How can a small protein grip a surface where long, charged side chains surround a few hydrophobic footholds? This site on an archaeal DUF6884 domain-containing protein poses that problem, mixing lysines and arginines with a tyrosine, a methionine and glycine-rich loops. All structures and outcomes here are model predictions, not experimental results.

Target sequence: MITIKVALVTACGAKKENTPQPAGKLYKSSRIRHLYRRSKELGLPFYILSAKYGLVNADTVIEPYDKVMTPERAAELLPQVREVIKNFDLIIFYKGGARKEYRELIEKACKETGTRLISFGYGNMGDIRNLDKILEGALYGI

Starting binder: FEFDKDMLEEFLEFLEEAGFEELAEMIKEKLGDDIFLMLKFMFEDFVDMSEEDPNVSLDDMGIDVEDLSEEDRKFFSALLEAFEEFKEELEARQ

Co-folded model of the target and the binder:
Amino acid sequence: MITIKVALVTACGAKKENTPQPAGKLYKSSRIRHLYRRSKELGLPFYILSAKYGLVNADTVIEPYDKVMTPERAAELLPQVREVIKNFDLIIFYKGGARKEYRELIEKACKETGTRLISFGYGNMGDIRNLDKILEGALYGI
Amino acid sequence: FEFDKDMLEEFLEFLEEAGFEELAEMIKEKLGDDIFLMLKFMFEDFVDMSEEDPNVSLDDMGIDVEDLSEEDRKFFSALLEAFEEFKEELEARQ
């Protein structure tokens, strides 16, 4: 099997804990916490797209914040997001809960780096339980 | 609000009583762990977003409406409407 570098990505949540903690635990979001747990079970790097910090590893301790992802902010973050994404061959993006600005930022960054992007979410029942099947599909045949 | 399996039963009962019978039947036909997680994550994100801005659209939820079939568009539109009414119902209990 050819080993490729894969990362799981989702957008940040609206509600946050009041103290600094790993990005995967900062957000009061069942979605994000479920993805964090699943990423550990699968051995996948997990990144959260933050309006303040850009694309941040879920294990990284960050401070709570109130910044909003506007089109202008997304443009400011694009260089940082590209620098993270370029390290991977494949981004698996769970787009549930991701407003347009988050989705477009990830799409643009992957296009500019030539990194492959697979998105899933509510509509195709991007059931987070099926991450292993999504990963297998990406590895063996698109 | 935490959307657990007890809340799912309440939601389905709400759908039938509030005039969302077709939506309730569609959900029941698909019922399993996959649809439950979808509803849980979608409703909880909806609640959090609506506290910041009450005008939550399908696009805000990460759904690309242009990519949906007419049937899926109807499903998600009805679901979002039902979420709005269900959230109001839950708040009225507090």

The binder began with its third helix across the site, resting Phe41 against target Ser30, Arg31, His34, Tyr122 and Ile128. Acidic residues in that helix and the following loop paired with the target's positive charges. Each round edited the parent sequence, meaning the best design so far, and was judged against it.

## Round 1

With M42K/D45T/D59N/D60E, the binder was predicted to bind far less readily. No reliable pose emerged, so the new contacts are unknown. The edits removed the charges that binder Asp45 and Asp59 had offered target Arg31 and Arg103, a plausible cost.

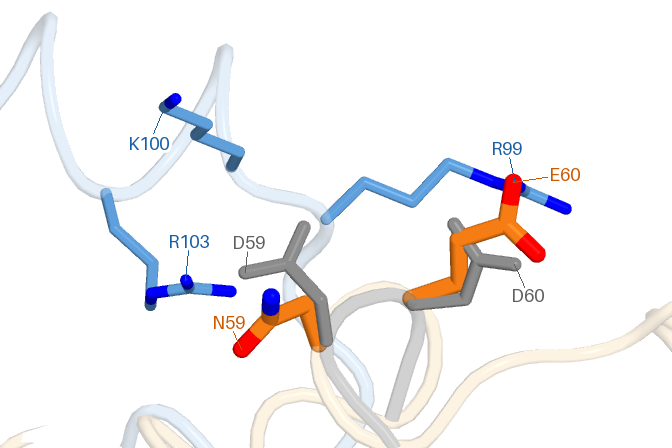
D60E and D59N laid onto the parent's pose, with old side chains gray, new ones orange, and target Arg99, Lys100 and Arg103 blue. Dashes in these pictures mark polar contacts in a single prediction; a bond that most other predictions lack is treated as absent in the text.

## Round 2

Swapped into the parent sequence, D34L/D45T/E52K/F76L severely impaired predicted binding. The variant could not be placed with confidence. It lacked the aspartates that had paired with target Arg129 and Arg31, and the ring that had covered target Tyr122 and Gly123.

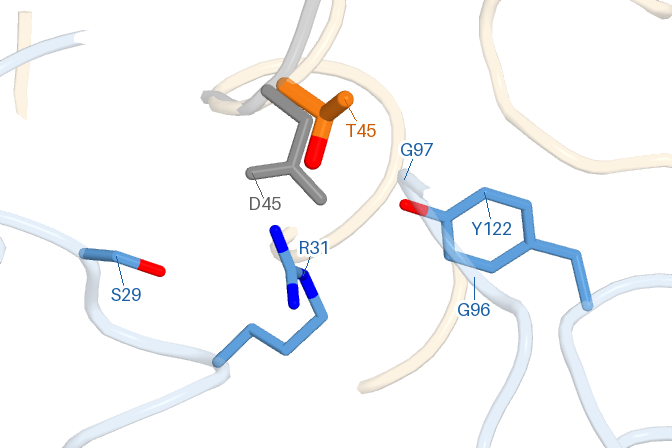
D45T overlaid on the parent's pose, near target Arg31 and Tyr122.

## Round 3

Owing to D33E/D53Y, the modelled complex strengthened, and this variant became the parent sequence. Binder Tyr53 lay against target Arg99, where the aspartate had made no lasting contact, while binder Asp60 stopped packing there. Binder position 33 lost its salt bridge to target Arg129. The tyrosine seems the likelier contributor, since aromatic rings suit arginine's flat charged group, but neither edit was tested alone.

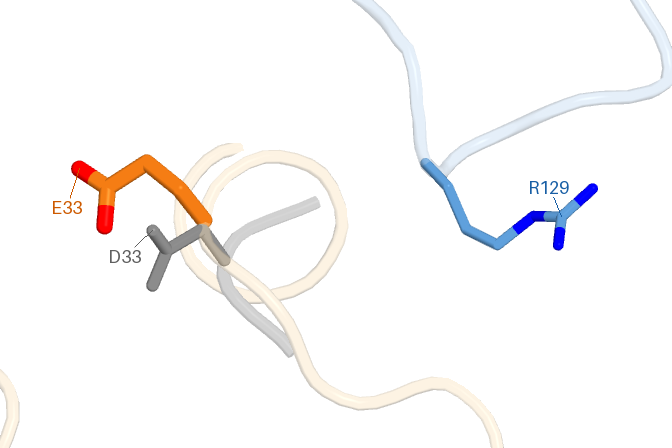
D33E beside target Arg129.

## Round 4

Carrying G62A/L68I, the binder was expected to bind less readily. Its Ala62 pressed against target Lys95 and Arg103, but its Met61 lost a backbone hydrogen bond to target Gly97, and Ile68 gave up leucine's contact with target Gly123. Even an added methyl group may disturb this loop's fit.

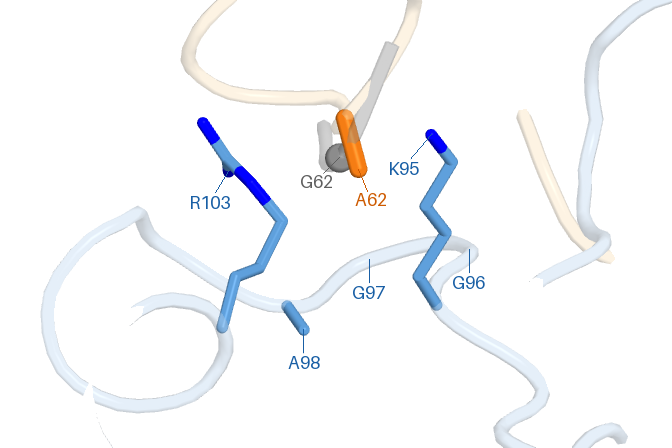
G62A near target Lys95, Gly97 and Arg103.

## Round 5

Introducing D34T/L37A/D59V/L68V sharply reduced predicted binding. Binder Asp59 had held target Arg103 through a salt bridge and a backbone hydrogen bond, whereas valine only grazed it. Binder Asp48 also lost its salt bridge to target Lys15, so poorer charge pairing is a reasonable explanation.

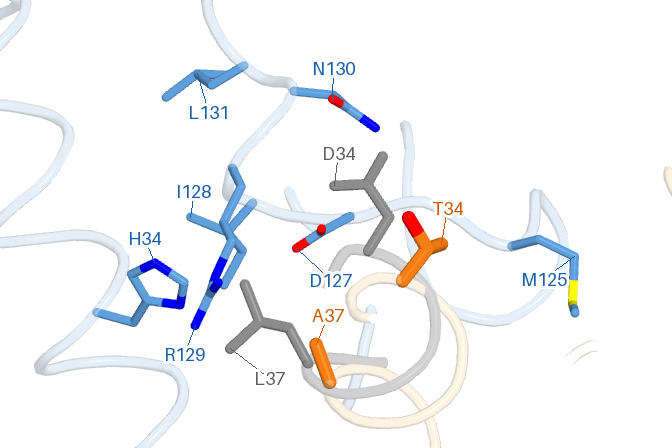
D34T and L37A near target His34, Asp127 and Arg129.

## Round 6

With D45Q/M61F, the computed complex weakened greatly. Binder Phe61 kept methionine's contacts. At binder position 45, however, a salt bridge to target Arg31 became a hydrogen bond, and the bond to target Tyr122 vanished. Salt bridges elsewhere went too, suggesting a disturbance that spread.

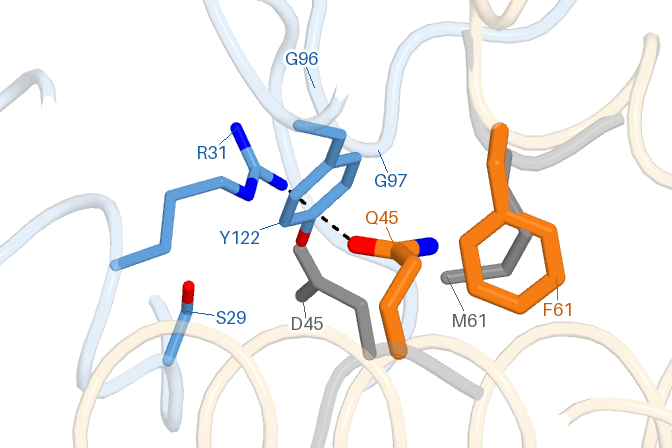
D45Q and M61F with target Arg31, Gly97 and Tyr122.

## Round 7

Given M38F/M49Q/D64E/D67E, the binder was predicted to bind more readily, and these edits joined the parent sequence. Binder Phe38 settled against target Tyr122 and Met125, where methionine had only brushed the tyrosine. Binder Gln49 replaced simple packing against target Gly97 with hydrogen bonds to that glycine's backbone and to target Arg99.

In the binder's loop, Glu64 kept the salt bridges to target Lys95 and Arg103, despite nearing the like charge of target Glu107. The longer Glu67 reached Lys95 as well. Packing, hydrogen bonding and charge pairing may all have contributed.

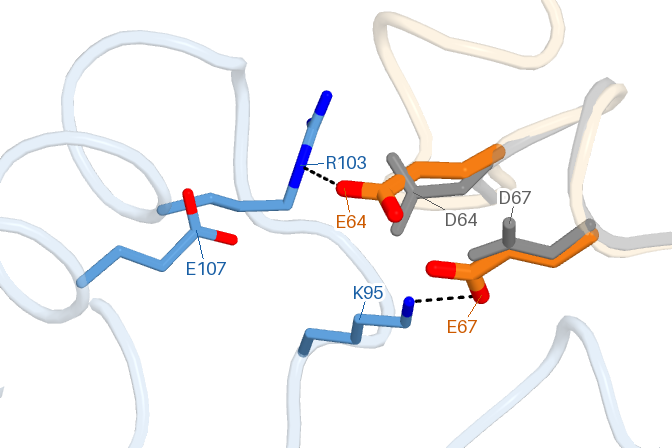
D64E and D67E with target Lys95, Arg103 and Glu107.

## Round 8

Placed in the new parent sequence, E17K/M61L left predicted binding about the same and was not kept. Binder position 17 had no stable target contact either way. Binder Leu61 preserved the bond to target Gly97, which runs between backbones and so need not depend on methionine.

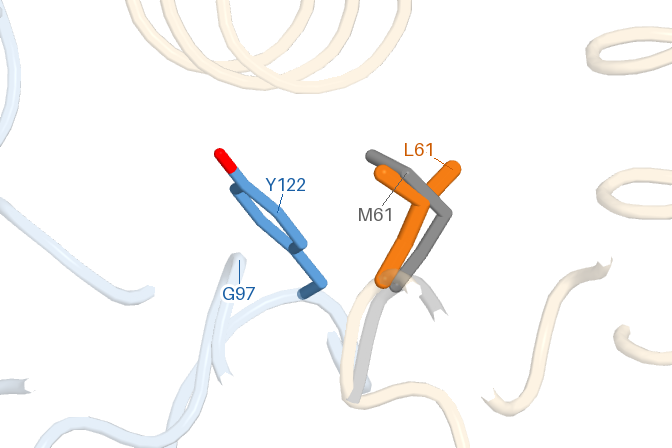
M61L beside target Gly97 and Tyr122.

## Round 9

Owing to D59Q/D60Y, the predicted complex weakened drastically. The original aspartates had paired with target Arg103 and Arg99. Neutral replacements cannot form those salt bridges, though without a trustworthy pose this explanation remains an inference.

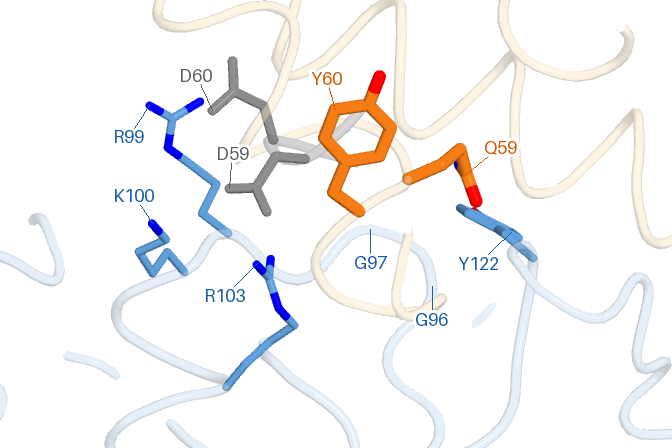
D59Q and D60Y laid onto the parent's pose, near target Arg99 and Arg103.

## Round 10

Bearing F41R/D45L/E51L/M61R, the binder was expected to bind much less readily. Its placement was uncertain. The edits removed the acidic partners of target Arg31 and Lys15, sacrificed a well-packed ring, and brought positive charge toward an already basic surface.

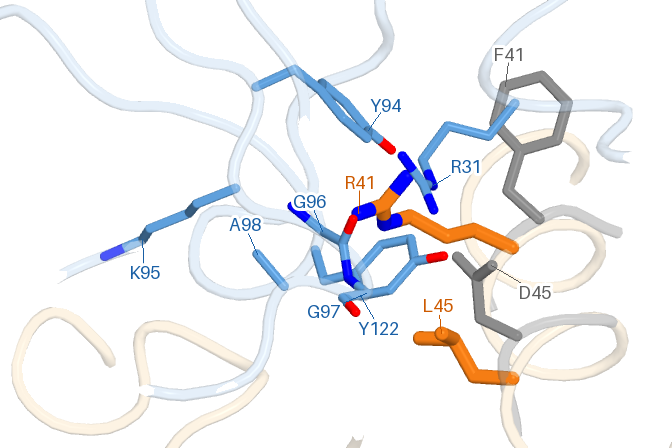
F41R and D45L overlaid on the parent's pose, near target Arg31 and Tyr122.

## Round 11

Swapping in D48W/Y53E badly impaired modelled binding. Binder Asp48 had paired with target Lys15, and binder Tyr53 had leaned on target Arg99. Either loss could matter, but there was no dependable structure to distinguish them.

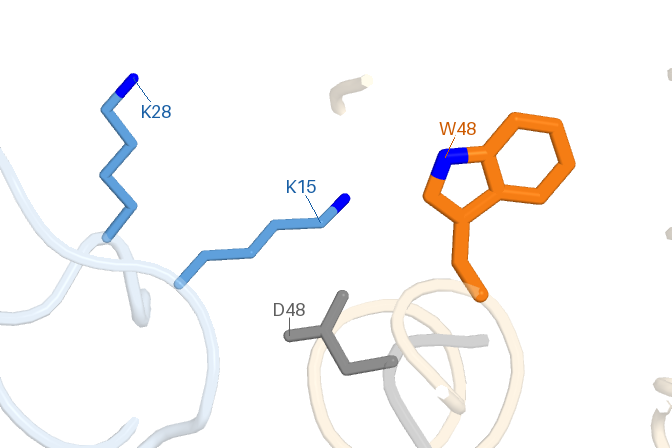
D48W laid onto the parent's pose, beside target Lys15 and Lys28.

## Round 12

After Q49G/L68F, the computed complex was much weaker. Binder Phe68 still touched target Gly123, but Gly49 lost the glutamine's hydrogen bonds to target Gly97 and Arg99. Binder Asp60 let go of Arg99 too. Glycine's flexibility may also have unsettled the helix.

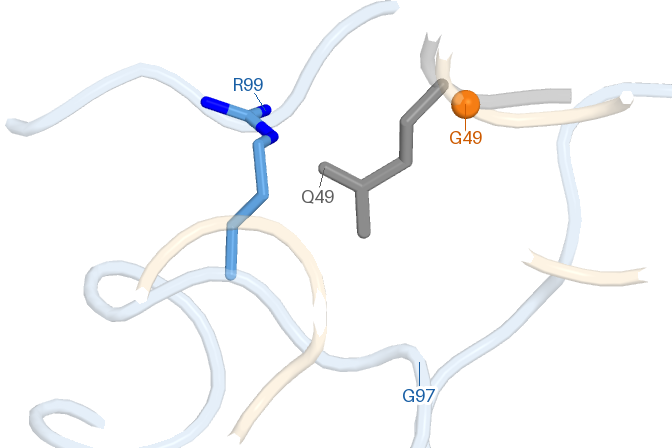
Q49G beside target Gly97 and Arg99.

## Round 13

With M42F/D45E/G62N/E67D, the binder was predicted to bind far less readily. Its Asn62 gained hydrogen bonds to target Lys95 and Arg103, but its Asp59 lost the backbone bond to that arginine. The shorter binder Asp67 no longer reached Lys95, and Glu45 dropped the hydrogen bond to target Tyr122. The new contacts apparently could not repay these losses.

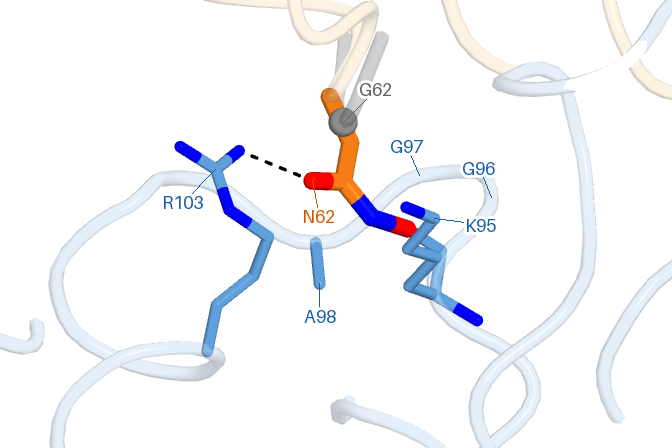
G62N among target Lys95, Ala98 and Arg103.

## Round 14

Added to the parent sequence, K40G/F41K/D59Y/F75Y cut predicted binding steeply. Binder Lys41 hydrogen-bonded to target His34 but abandoned the ring's contacts with target Ser30, Arg31 and Tyr122. Binder Tyr59 could not keep the salt bridge to target Arg103, and Tyr75 slipped off target Met125.

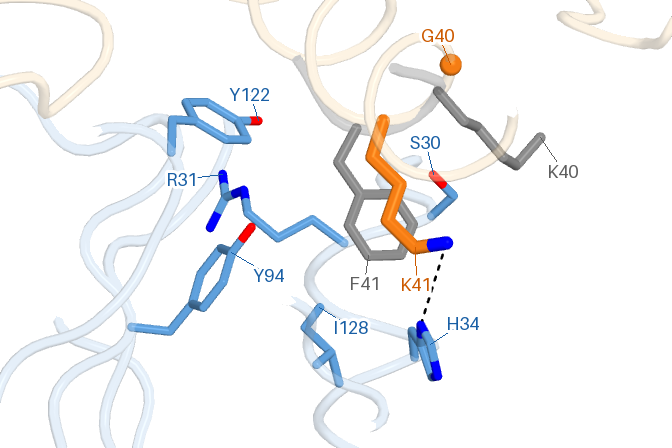
F41K and K40G near target Ser30, His34, Tyr122 and Ile128.

## Round 15

Owing to E44S/M61N, the modelled complex weakened severely. Binder Glu44 had hydrogen-bonded to target Ser30, and Met61 to the backbone of target Gly97. No convincing pose showed what replaced them. Since leucine was tolerated, binder position 61 may prefer a flexible, nonpolar side chain.

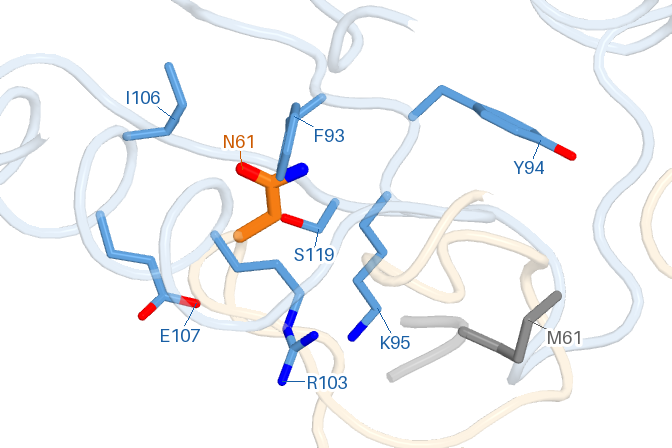
M61N overlaid on the parent's pose, near target Tyr94, Lys95 and Arg103.

## Round 16

Carrying K40E/Y53F/E64G/F76N, the binder was expected to bind much less readily. Its Glu40 gained a hydrogen bond to target Ser30, and Phe53 stayed against target Arg99. However, binder Gly64 surrendered the salt bridges to target Lys95 and Arg103, while Asn76 barely skimmed the patch around target Tyr122 that phenylalanine had covered.

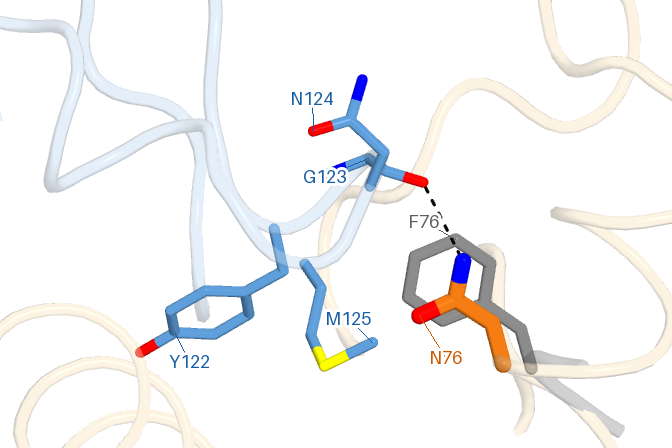
F76N beside target Tyr122, Gly123 and Met125.

## Round 17

Introducing F38M/Q49H/Y53Q/G62D greatly impaired computed binding. Binder Asp62 formed a salt bridge with target Arg103, but binder Asp59 lost its hold there, so the arginine merely changed partners. Binder Met38 also lacked phenylalanine's contact with target Met125.

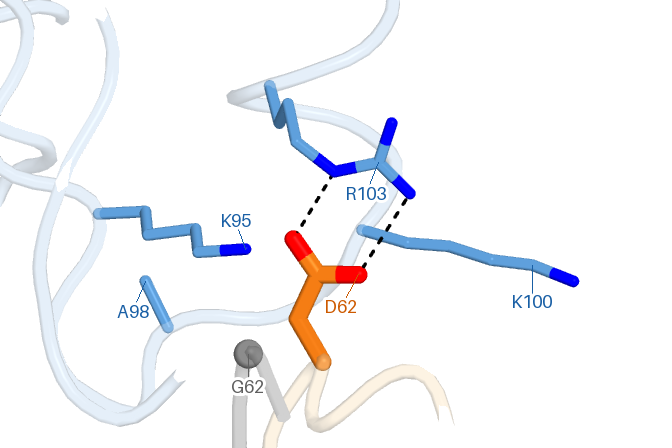
G62D near target Lys100 and Arg103.

## Round 18

With D45E/E52F/I63W/F75W, the predicted complex became far weaker. The binder shifted, and although its Phe52 gained packing against target Ala14, its Trp75 lost target Met125. Binder Glu45 again kept the salt bridge to target Arg31 without bonding to target Tyr122. The bulkier rings may have forced the move.

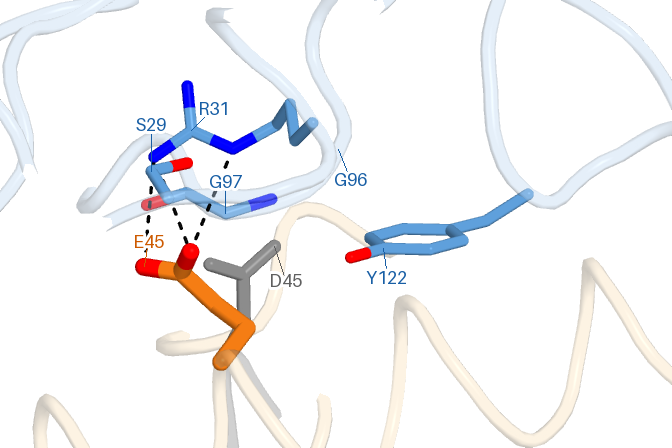
D45E with target Arg31, Gly97 and Tyr122.

## Round 19

Given L37I/F41M/E52D/I63Y, the binder was predicted to bind about as before, so the parent sequence stayed. Binder Met41 preserved most of phenylalanine's packing, suggesting that hydrophobic bulk matters more there than aromaticity. Binder Tyr63 gained a hydrogen bond to the backbone of target Tyr122, while Ile37 lost leucine's contact with target Arg129. Gains and losses may have cancelled.

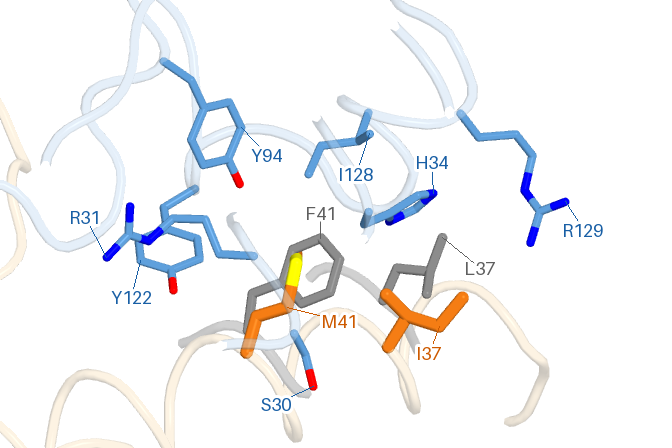
F41M and L37I near target Arg31, His34, Tyr122 and Arg129.

## What this target wants

The best design came from round 7 and carried D33E/M38F/M49Q/D53Y/D64E/D67E. It was predicted to bind better than the start, with a confidently modelled interface.

Final binder: FEFDKDMLEEFLEFLEEAGFEELAEMIKEKLGEDIFLFLKFMFEDFVDQSEEYPNVSLDDMGIEVEELSEEDRKFFSALLEAFEEFKEELEARQ

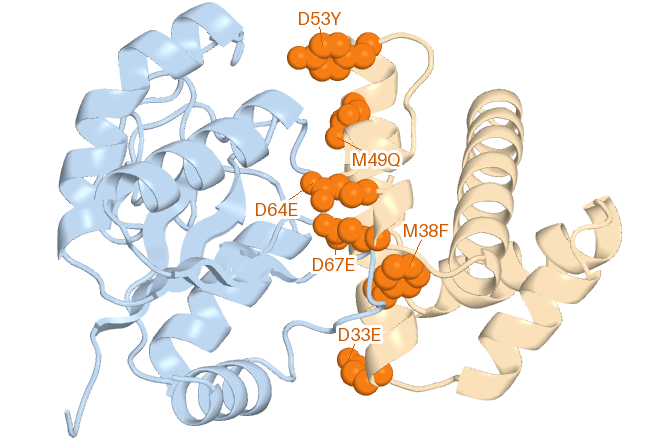
The final complex, with the target pale blue, the binder pale orange and side chains that differ from the start as orange spheres.

The predictions favor a hydrophobic center around target Tyr122, Met125 and Ile128, covered by binder Phe38, Phe41, Met42, Ile63, Phe75 and Phe76. Methionine appeared acceptable at binder position 41, whereas lysine and arginine there accompanied large losses.

Around that center, they favor acids that reach the target's positive charges: binder Asp45 for target Arg31, Asp48 and Glu51 for target Lys15, Asp59 and Asp60 for target Arg103 and Arg99, and Glu64 and Glu67 for target Lys95. Length seems to matter alongside charge, since only aspartate at binder position 45 also bonded to target Tyr122. Near target Arg99, the preferred design offered a hydrogen-bonding Gln49 and an aromatic Tyr53. Its loop kept Gly62 and a flexible, nonpolar residue at 61, whose backbone met target Gly97.

The predictions argue against replacing binder Asp45 or Asp59, adding a side chain at 62, or stripping positions 49 and 64 down to glycine. Because every round combined edits, these preferences are inferred from patterns across variants, and the effect of any single edit remains uncertain.